Biochemist: The target is a DUF262 domain-containing protein from Desulfovibrio sp., with this sequence: MRQWRGSWFHAQDRAYCLEQVLPRGFHRDLLPGERPLGAFVLPPFQRPSVWTVQQQVRLIESILDELPVPPYVVNKDLEDGYRYDRWLLDGQQRITAVLGFVNGEFPVRGLKFADVGKSDQAWFMNRPFHCLETELRDEMLLQDVYERLAYGGTPHQPPTCTVPGQGNTGSSTGRAAD

The starting minibinder is: DARRRIRRILSDIRDLADMGEFFAAFIEESGLDPEDVAYILEIFEERARETIAQLGEELRRLR

In silico complex, binder last:
Amino acid sequence: MRQWRGSWFHAQDRAYCLEQVLPRGFHRDLLPGERPLGAFVLPPFQRPSVWTVQQQVRLIESILDELPVPPYVVNKDLEDGYRYDRWLLDGQQRITAVLGFVNGEFPVRGLKFADVGKSDQAWFMNRPFHCLETELRDEMLLQDVYERLAYGGTPHQPPTCTVPGQGNTGSSTGRAAD
Amino acid sequence: DARRRIRRILSDIRDLADMGEFFAAFIEESGLDPEDVAYILEIFEERARETIAQLGEELRRLR
């Protein structure tokens, strides 16, 4: 390499709000191994979600208190076929928490989302949730980005699969995106 | 390059349409209470204005 500095990774910061994570139609059918999460596609190599309900509640409380929420990372692929469009590379736990609350899976501050007044619901959906958009079309690069964003990861619970899962037996500090 | 910008513009237009459908459904679910509707419309206007401004920037870059 002719210079020590140099980057192949580029992302555009999008000042989105929580409503951007809500489910919407995809431009193509999902392939085997892909799973939907709200507006996004979980890649085949995505690890299972590991947050407890209590951790999810704490995220929603942070949003209500207007603490900054770390941005999620999503790939844009607008070329023919949309092969890697909306692949979620980071933020699965936070997005799962937002969707869970909006879908009525747990209360926060004593109320489920559906029982919150409509103006307060609109206010909530307009809370900031920034997105870093990348434009990659190489699956190996996409997986590398995913793995590196999980590097040094957050403590997590074991996977929900049948494998006995302390958050620590199958992973160290690196874990599911978030 | 120009094709990529056009595809991004189309994606932003579709996102704007999806946002419009979201806020329209939200207004209907409010029971058409004037105070709730006014607040929801103000939020939608702010979001739509930002998206339209971004589209204007992309249009200028095509010239």

Structural biologist: Every structure and binding effect we discuss is a computed prediction, not a measurement.

Biochemist: In the first trial, how does F22Y stack up against the parent, meaning the best design so far?

Structural biologist: Roughly level in predicted binding, so Phe22 stays. Either ring rests against the target's Glu19, Leu22 and Met125. Binder Arg14 gains a hydrogen bond to target His27, with no evident benefit.

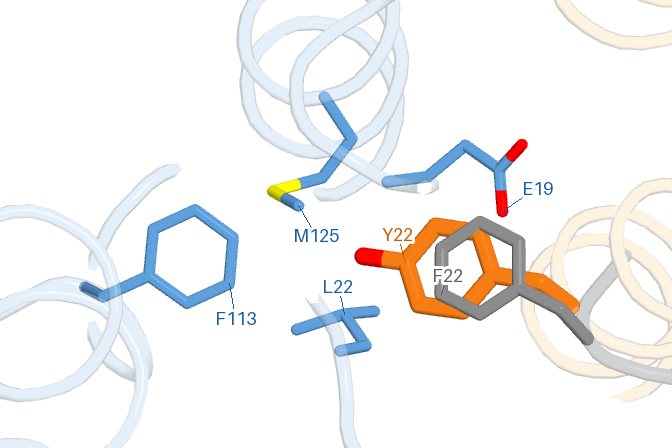
F22Y near target Glu19, Leu22 and Met125, with the old side chain gray, the new one orange and target residues blue. Dashes in these pictures mark polar contacts in a single prediction; the discussion ignores those that don't recur across predictions.

Biochemist: Is E35Y/I43V worth synthesizing, if I go by predicted affinity?

Structural biologist: No, it is predicted to bind worse, and its placement is uncertain. In the binder's second helix, Glu35 makes no lasting contact, while Ile43 sits against target Ala122 and Asn126. The smaller valine may underfill that spot, but either edit could be responsible.

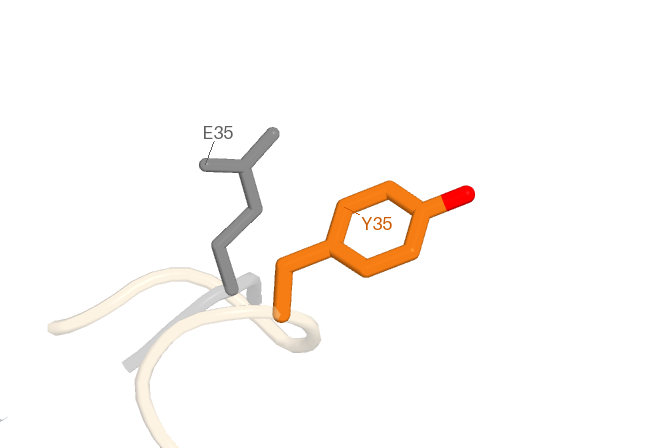
E35Y overlaid on the earlier pose, with no target residue close enough to show.

Biochemist: Is the binder predicted to be worse after E46Q?

Structural biologist: No, it is predicted to bind better, and becomes the parent. Neither side chain at this second-helix position steadily touches the target. However, binder Arg47 gains a hydrogen bond to target Asn126, and binder Leu32 meets target Lys118. Removing the negative charge may free neighboring Arg47 to reach across.

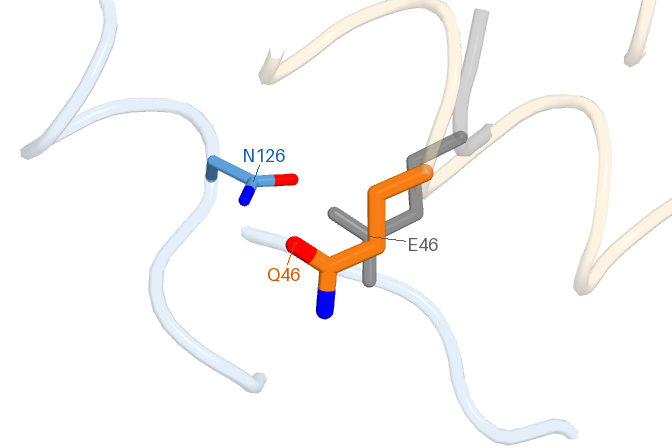
E46Q beside target Asn126.

Biochemist: How does L32F compare with that parent?

Structural biologist: It falls behind in the prediction. Leu32, in the binder's loop, lies against target Lys118, whereas phenylalanine finds no steady partner. Binder Ser30 picks up that lysine, but Phe26 loses it and Met19 leaves target Glu19, suggesting the ring shifts the fit.

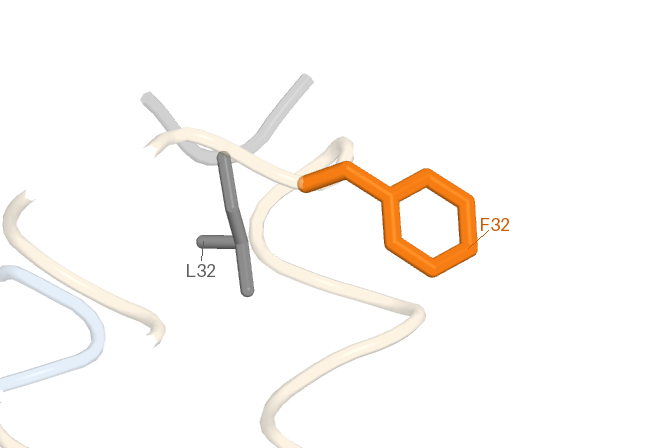
L32F with the old binder overlaid on the new pose and no target residue near enough to draw.

Biochemist: Would R8M be worth making?

Structural biologist: No, predicted binding is far worse, with no reliable pose. Arg8, in the binder's first helix, forms salt bridges with target Glu133 and Glu135, hydrogen-bonds to Gln12 and touches Leu78. Methionine cannot pair with those acids, which probably outweighs any relief of repulsion from target Arg14.

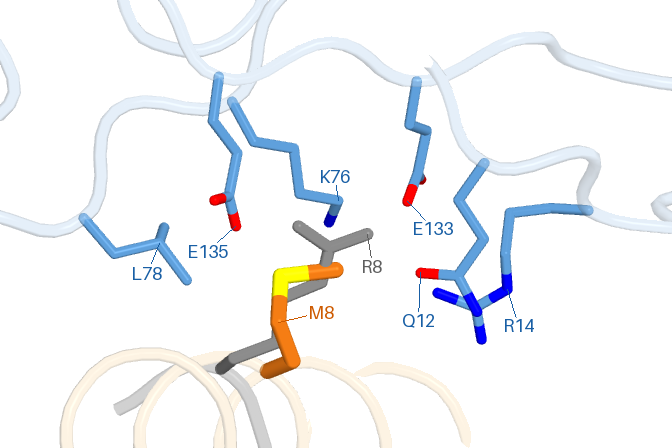
R8M among target Gln12, Arg14, Leu78, Glu133 and Glu135.

Biochemist: Is R7V expected to make it a worse binder?

Structural biologist: Yes, much worse by prediction, and the model cannot place it confidently. Binder Arg7 grips a target loop, pairing with Asp80, lying against Leu78 and hydrogen-bonding to that leucine's backbone. Valine presumably lacks the necessary reach and charge.

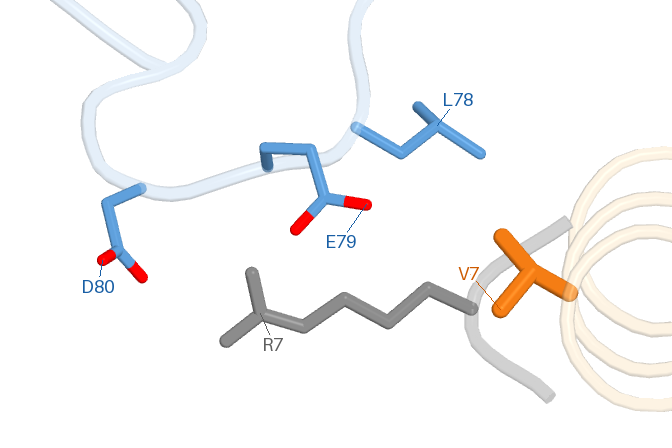
R7V beside target Leu78, Glu79 and Asp80.

Biochemist: Where does R8M/I43V stand against the parent?

Structural biologist: Far behind in predicted binding, without a dependable pose. The binder again gives up Arg8's salt bridges, and its side chain facing target Ala122 and Asn126 shrinks. R8M alone is already very damaging, so this says little about valine.

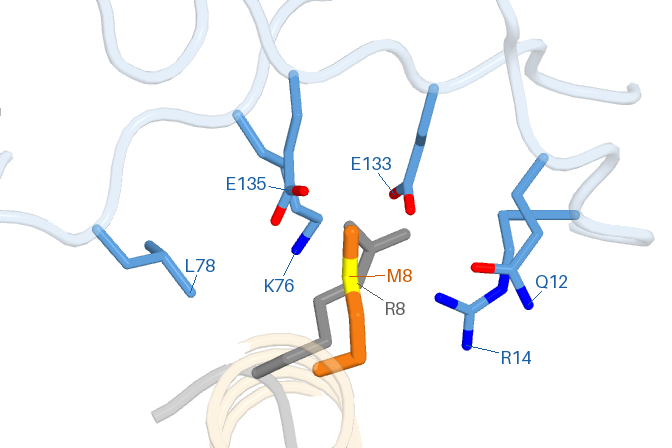
R8M, from the double variant, near target Leu78, Glu133 and Glu135.

Biochemist: Is D36Y a candidate for synthesis?

Structural biologist: No, it is expected to bind far worse, and no clear pose emerges. Asp36, early in the binder's second helix, hydrogen-bonds to target Ser119. A bulky tyrosine probably cannot reproduce that close polar contact.

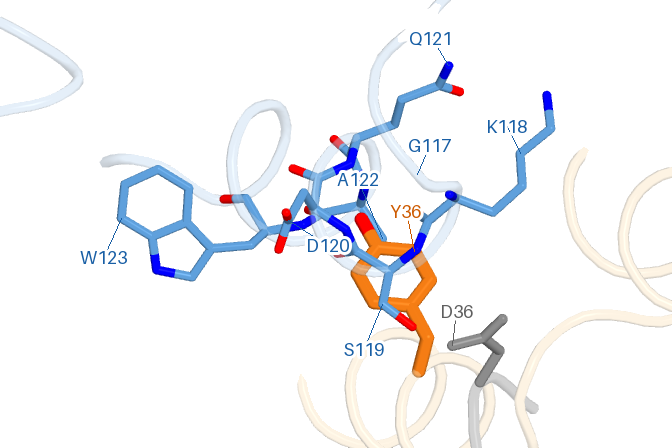
D36Y overlaid on the earlier pose, near target Lys118, Ser119 and Asp120.

Biochemist: Is computed binding worse with R3E?

Structural biologist: Yes, the prediction is worse and the pose uncertain. Binder Arg3 has no steady contact in the parent, so lost contacts don't explain it. Target Glu79 and Asp80 are nearby, though, and might repel a glutamate.

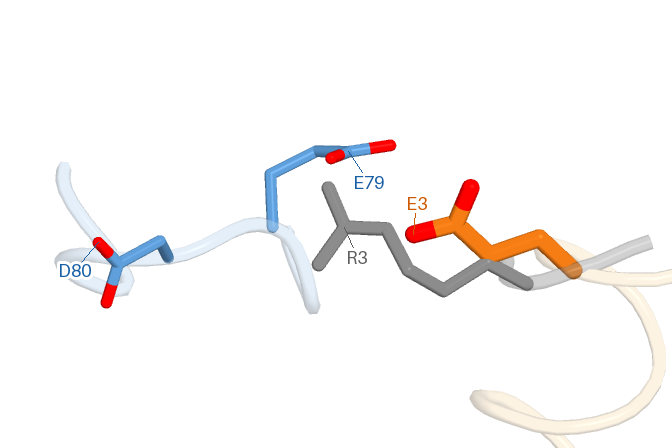
R3E near target Glu79 and Asp80.

Biochemist: How does R7T/D12E measure up?

Structural biologist: Far behind the parent, as computed, with no trustworthy placement. Threonine, like valine, removes binder Arg7's means of gripping target Leu78 and Asp80. Binder Asp12 pairs with target Arg14, and glutamate keeps the charge but adds length. Losing Arg7 could be enough, so D12E's own effect is unknown.

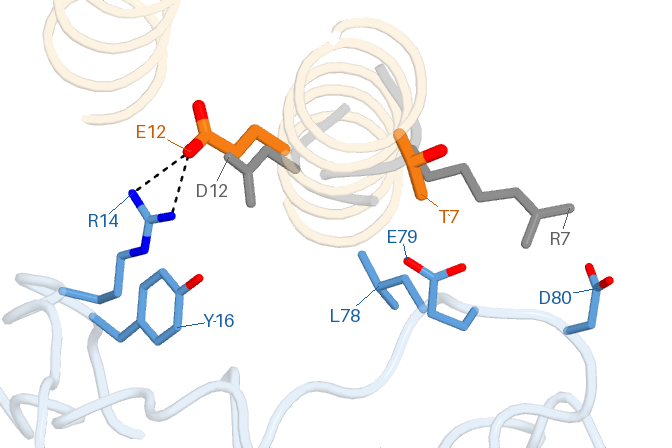
R7T/D12E with target Arg14, Leu78 and Asp80.

Biochemist: Would you synthesize Q54Y on the basis of its predicted affinity?

Structural biologist: Yes, it is likely worth it: predicted binding improves, and this becomes the parent. Gln54, in the binder's second helix, only grazes target Arg14. Tyrosine lies against that arginine and hydrogen-bonds to target Gln12, so a broad ring with a polar tip seems to suit this strand.

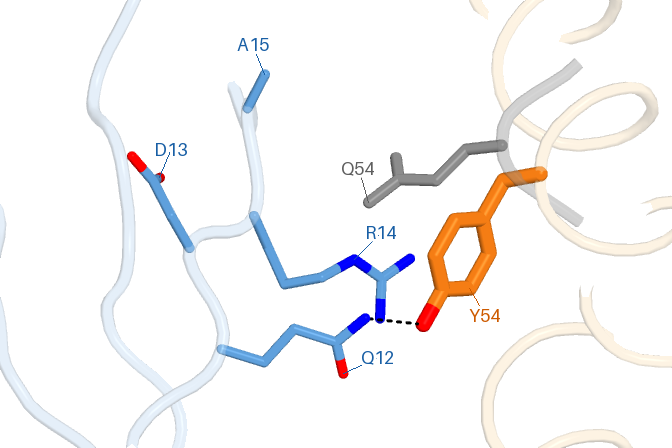
Q54Y beside target Gln12 and Arg14.

Biochemist: Does M19H/D36T leave the binder worse off?

Structural biologist: Yes, far worse in the model, which settles on no convincing pose. Binder Met19 rests on target Glu19, and histidine is less flexible. Threonine, like tyrosine, may fail to reproduce binder Asp36's bond to target Ser119. The two effects cannot be separated.

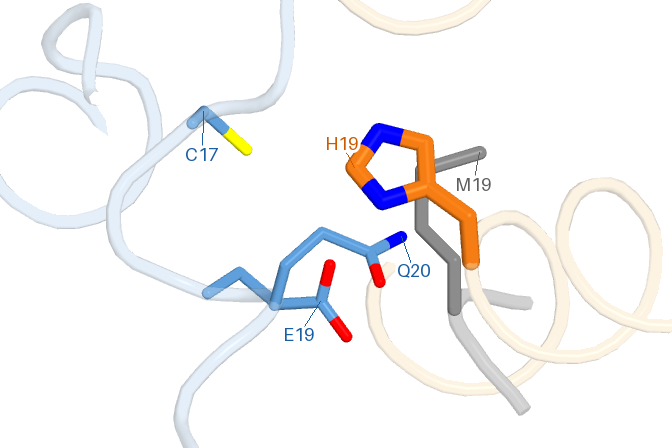
M19H near target Cys17, Glu19 and Gln20.

Biochemist: How does D15Y stack up?

Structural biologist: It is predicted to trail the parent by a wide margin. Asp15, in the binder's first helix, forms a salt bridge with target Arg24. Tyrosine trades that for packing against target Tyr16 and Gln20. Binder Met19 and Phe26 also lose contacts, and Arg8 approaches the like-charged target Lys76. The new packing apparently cannot repay those costs.

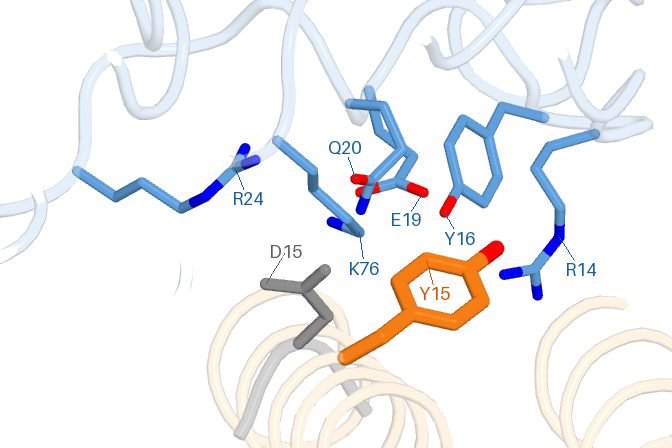
D15Y among target Tyr16, Gln20 and Arg24.

Biochemist: Is D18Y/F26L worth making?

Structural biologist: Yes, it is predicted to bind far better, and both edits carry forward. In the first helix, Asp18 hardly reaches target Arg24, whereas tyrosine lies against it and hydrogen-bonds to the backbone of Gly25. Leu26 keeps Phe26's contacts with target Gln121 and Ala122 but releases Lys118. Binder Ile40 replaces Leu32 against that lysine, and Arg47 gains a bond to target Asn126's backbone. The helices may seat better, though neither edit can take sole credit.

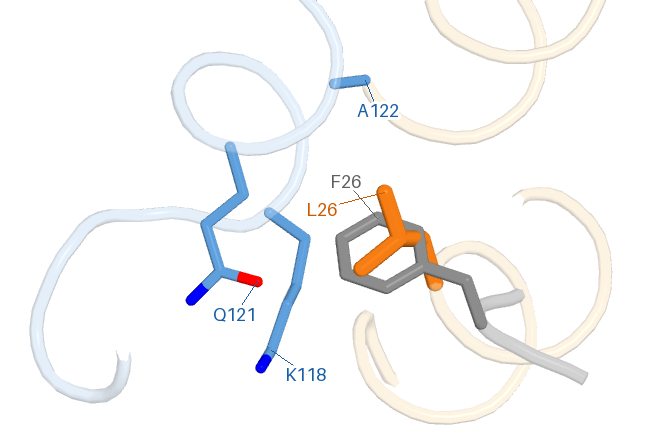
F26L beside target Lys118, Gln121 and Ala122.

Biochemist: Is the modelled binder worse after E29A/R47Q?

Structural biologist: Yes, it is expected to bind worse. Ala29 still touches target Lys118 but lacks Glu29's salt bridge. Gln47 bonds to and rests on target Asn126, yet loses Arg47's contact with Cys17 and its bonds to the Ala15 and Asn126 backbones. Either loss could matter.

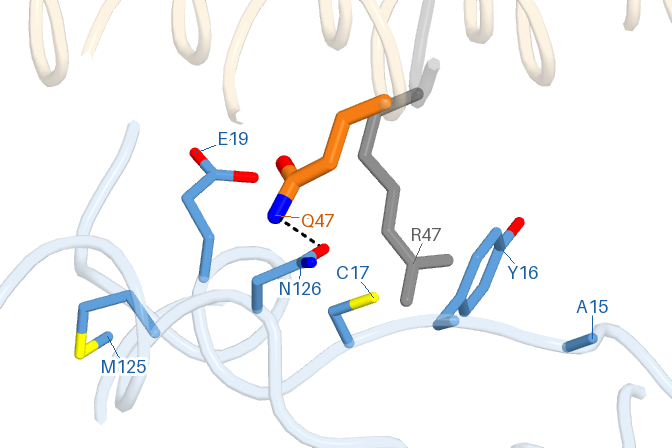
R47Q near target Ala15, Cys17 and Asn126.

Biochemist: How does Y39W compare with the parent?

Structural biologist: It comes out behind in predicted binding. Like Tyr39, this second-helix tryptophan contacts target Ser119 and Trp123, and it adds a hydrogen bond to Ser119's backbone. But binder Arg47 loses its bond to target Asn126's backbone, so the larger ring may nudge the helix.

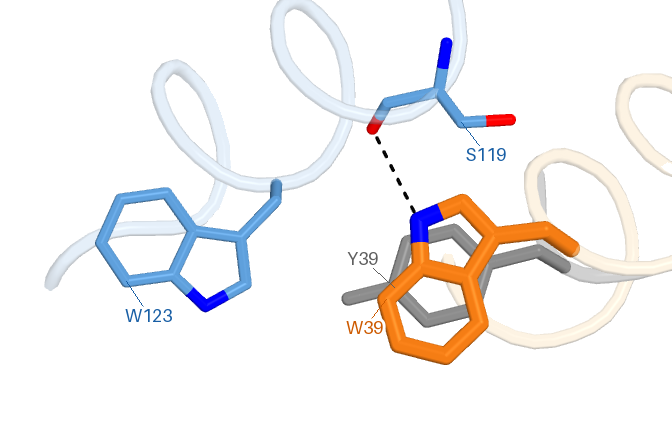
Y39W against target Ser119 and Trp123.

Biochemist: Which design is best overall?

Structural biologist: The one carrying D18Y/F26L/E46Q/Q54Y, predicted to bind far better than the start, with a confidently modelled interface: DARRRIRRILSDIRDLAYMGEFFAALIEESGLDPEDVAYILEIFEQRARETIAYLGEELRRLR

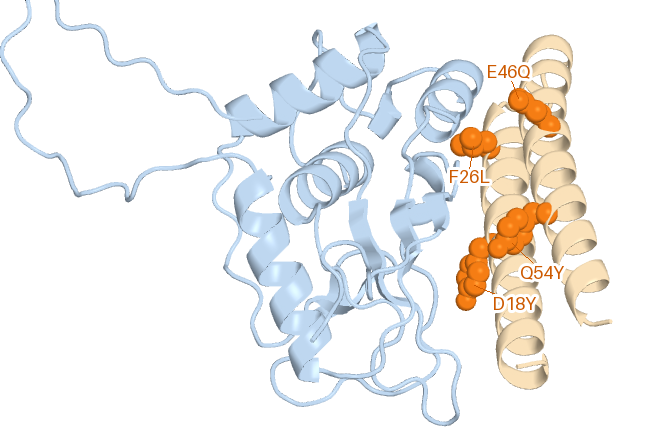
The final complex, with the target pale blue, the binder pale orange and side chains that differ from the start as orange spheres.

Biochemist: What does this target want from a binder?

Structural biologist: The predictions favor matched charges along the first helix: binder Arg7 for target Asp80, Arg8 for Glu133 and Glu135, and Asp15 for Arg24. They also favor binder Asp36 at target Ser119, and tyrosine at binder position 54 against target Arg14.

Binder Phe22, Leu26, Tyr39, Ile40 and Ile43 cover the target's helical surface, with tyrosine tolerated at 22. Tyr18 with Leu26 is favored as a pair, and neutral Gln46 beats glutamate. Binder Glu29 and Arg47 look worth keeping for their polar contacts, though they are only tested together.

The predictions argue against an acid at binder position 3, uncharged replacements at 7, 8 or 15, and bulkier side chains at 32, 36 or 39. Added rings seem to help where the old side chain only grazes the target, and to hurt where they displace an established contact.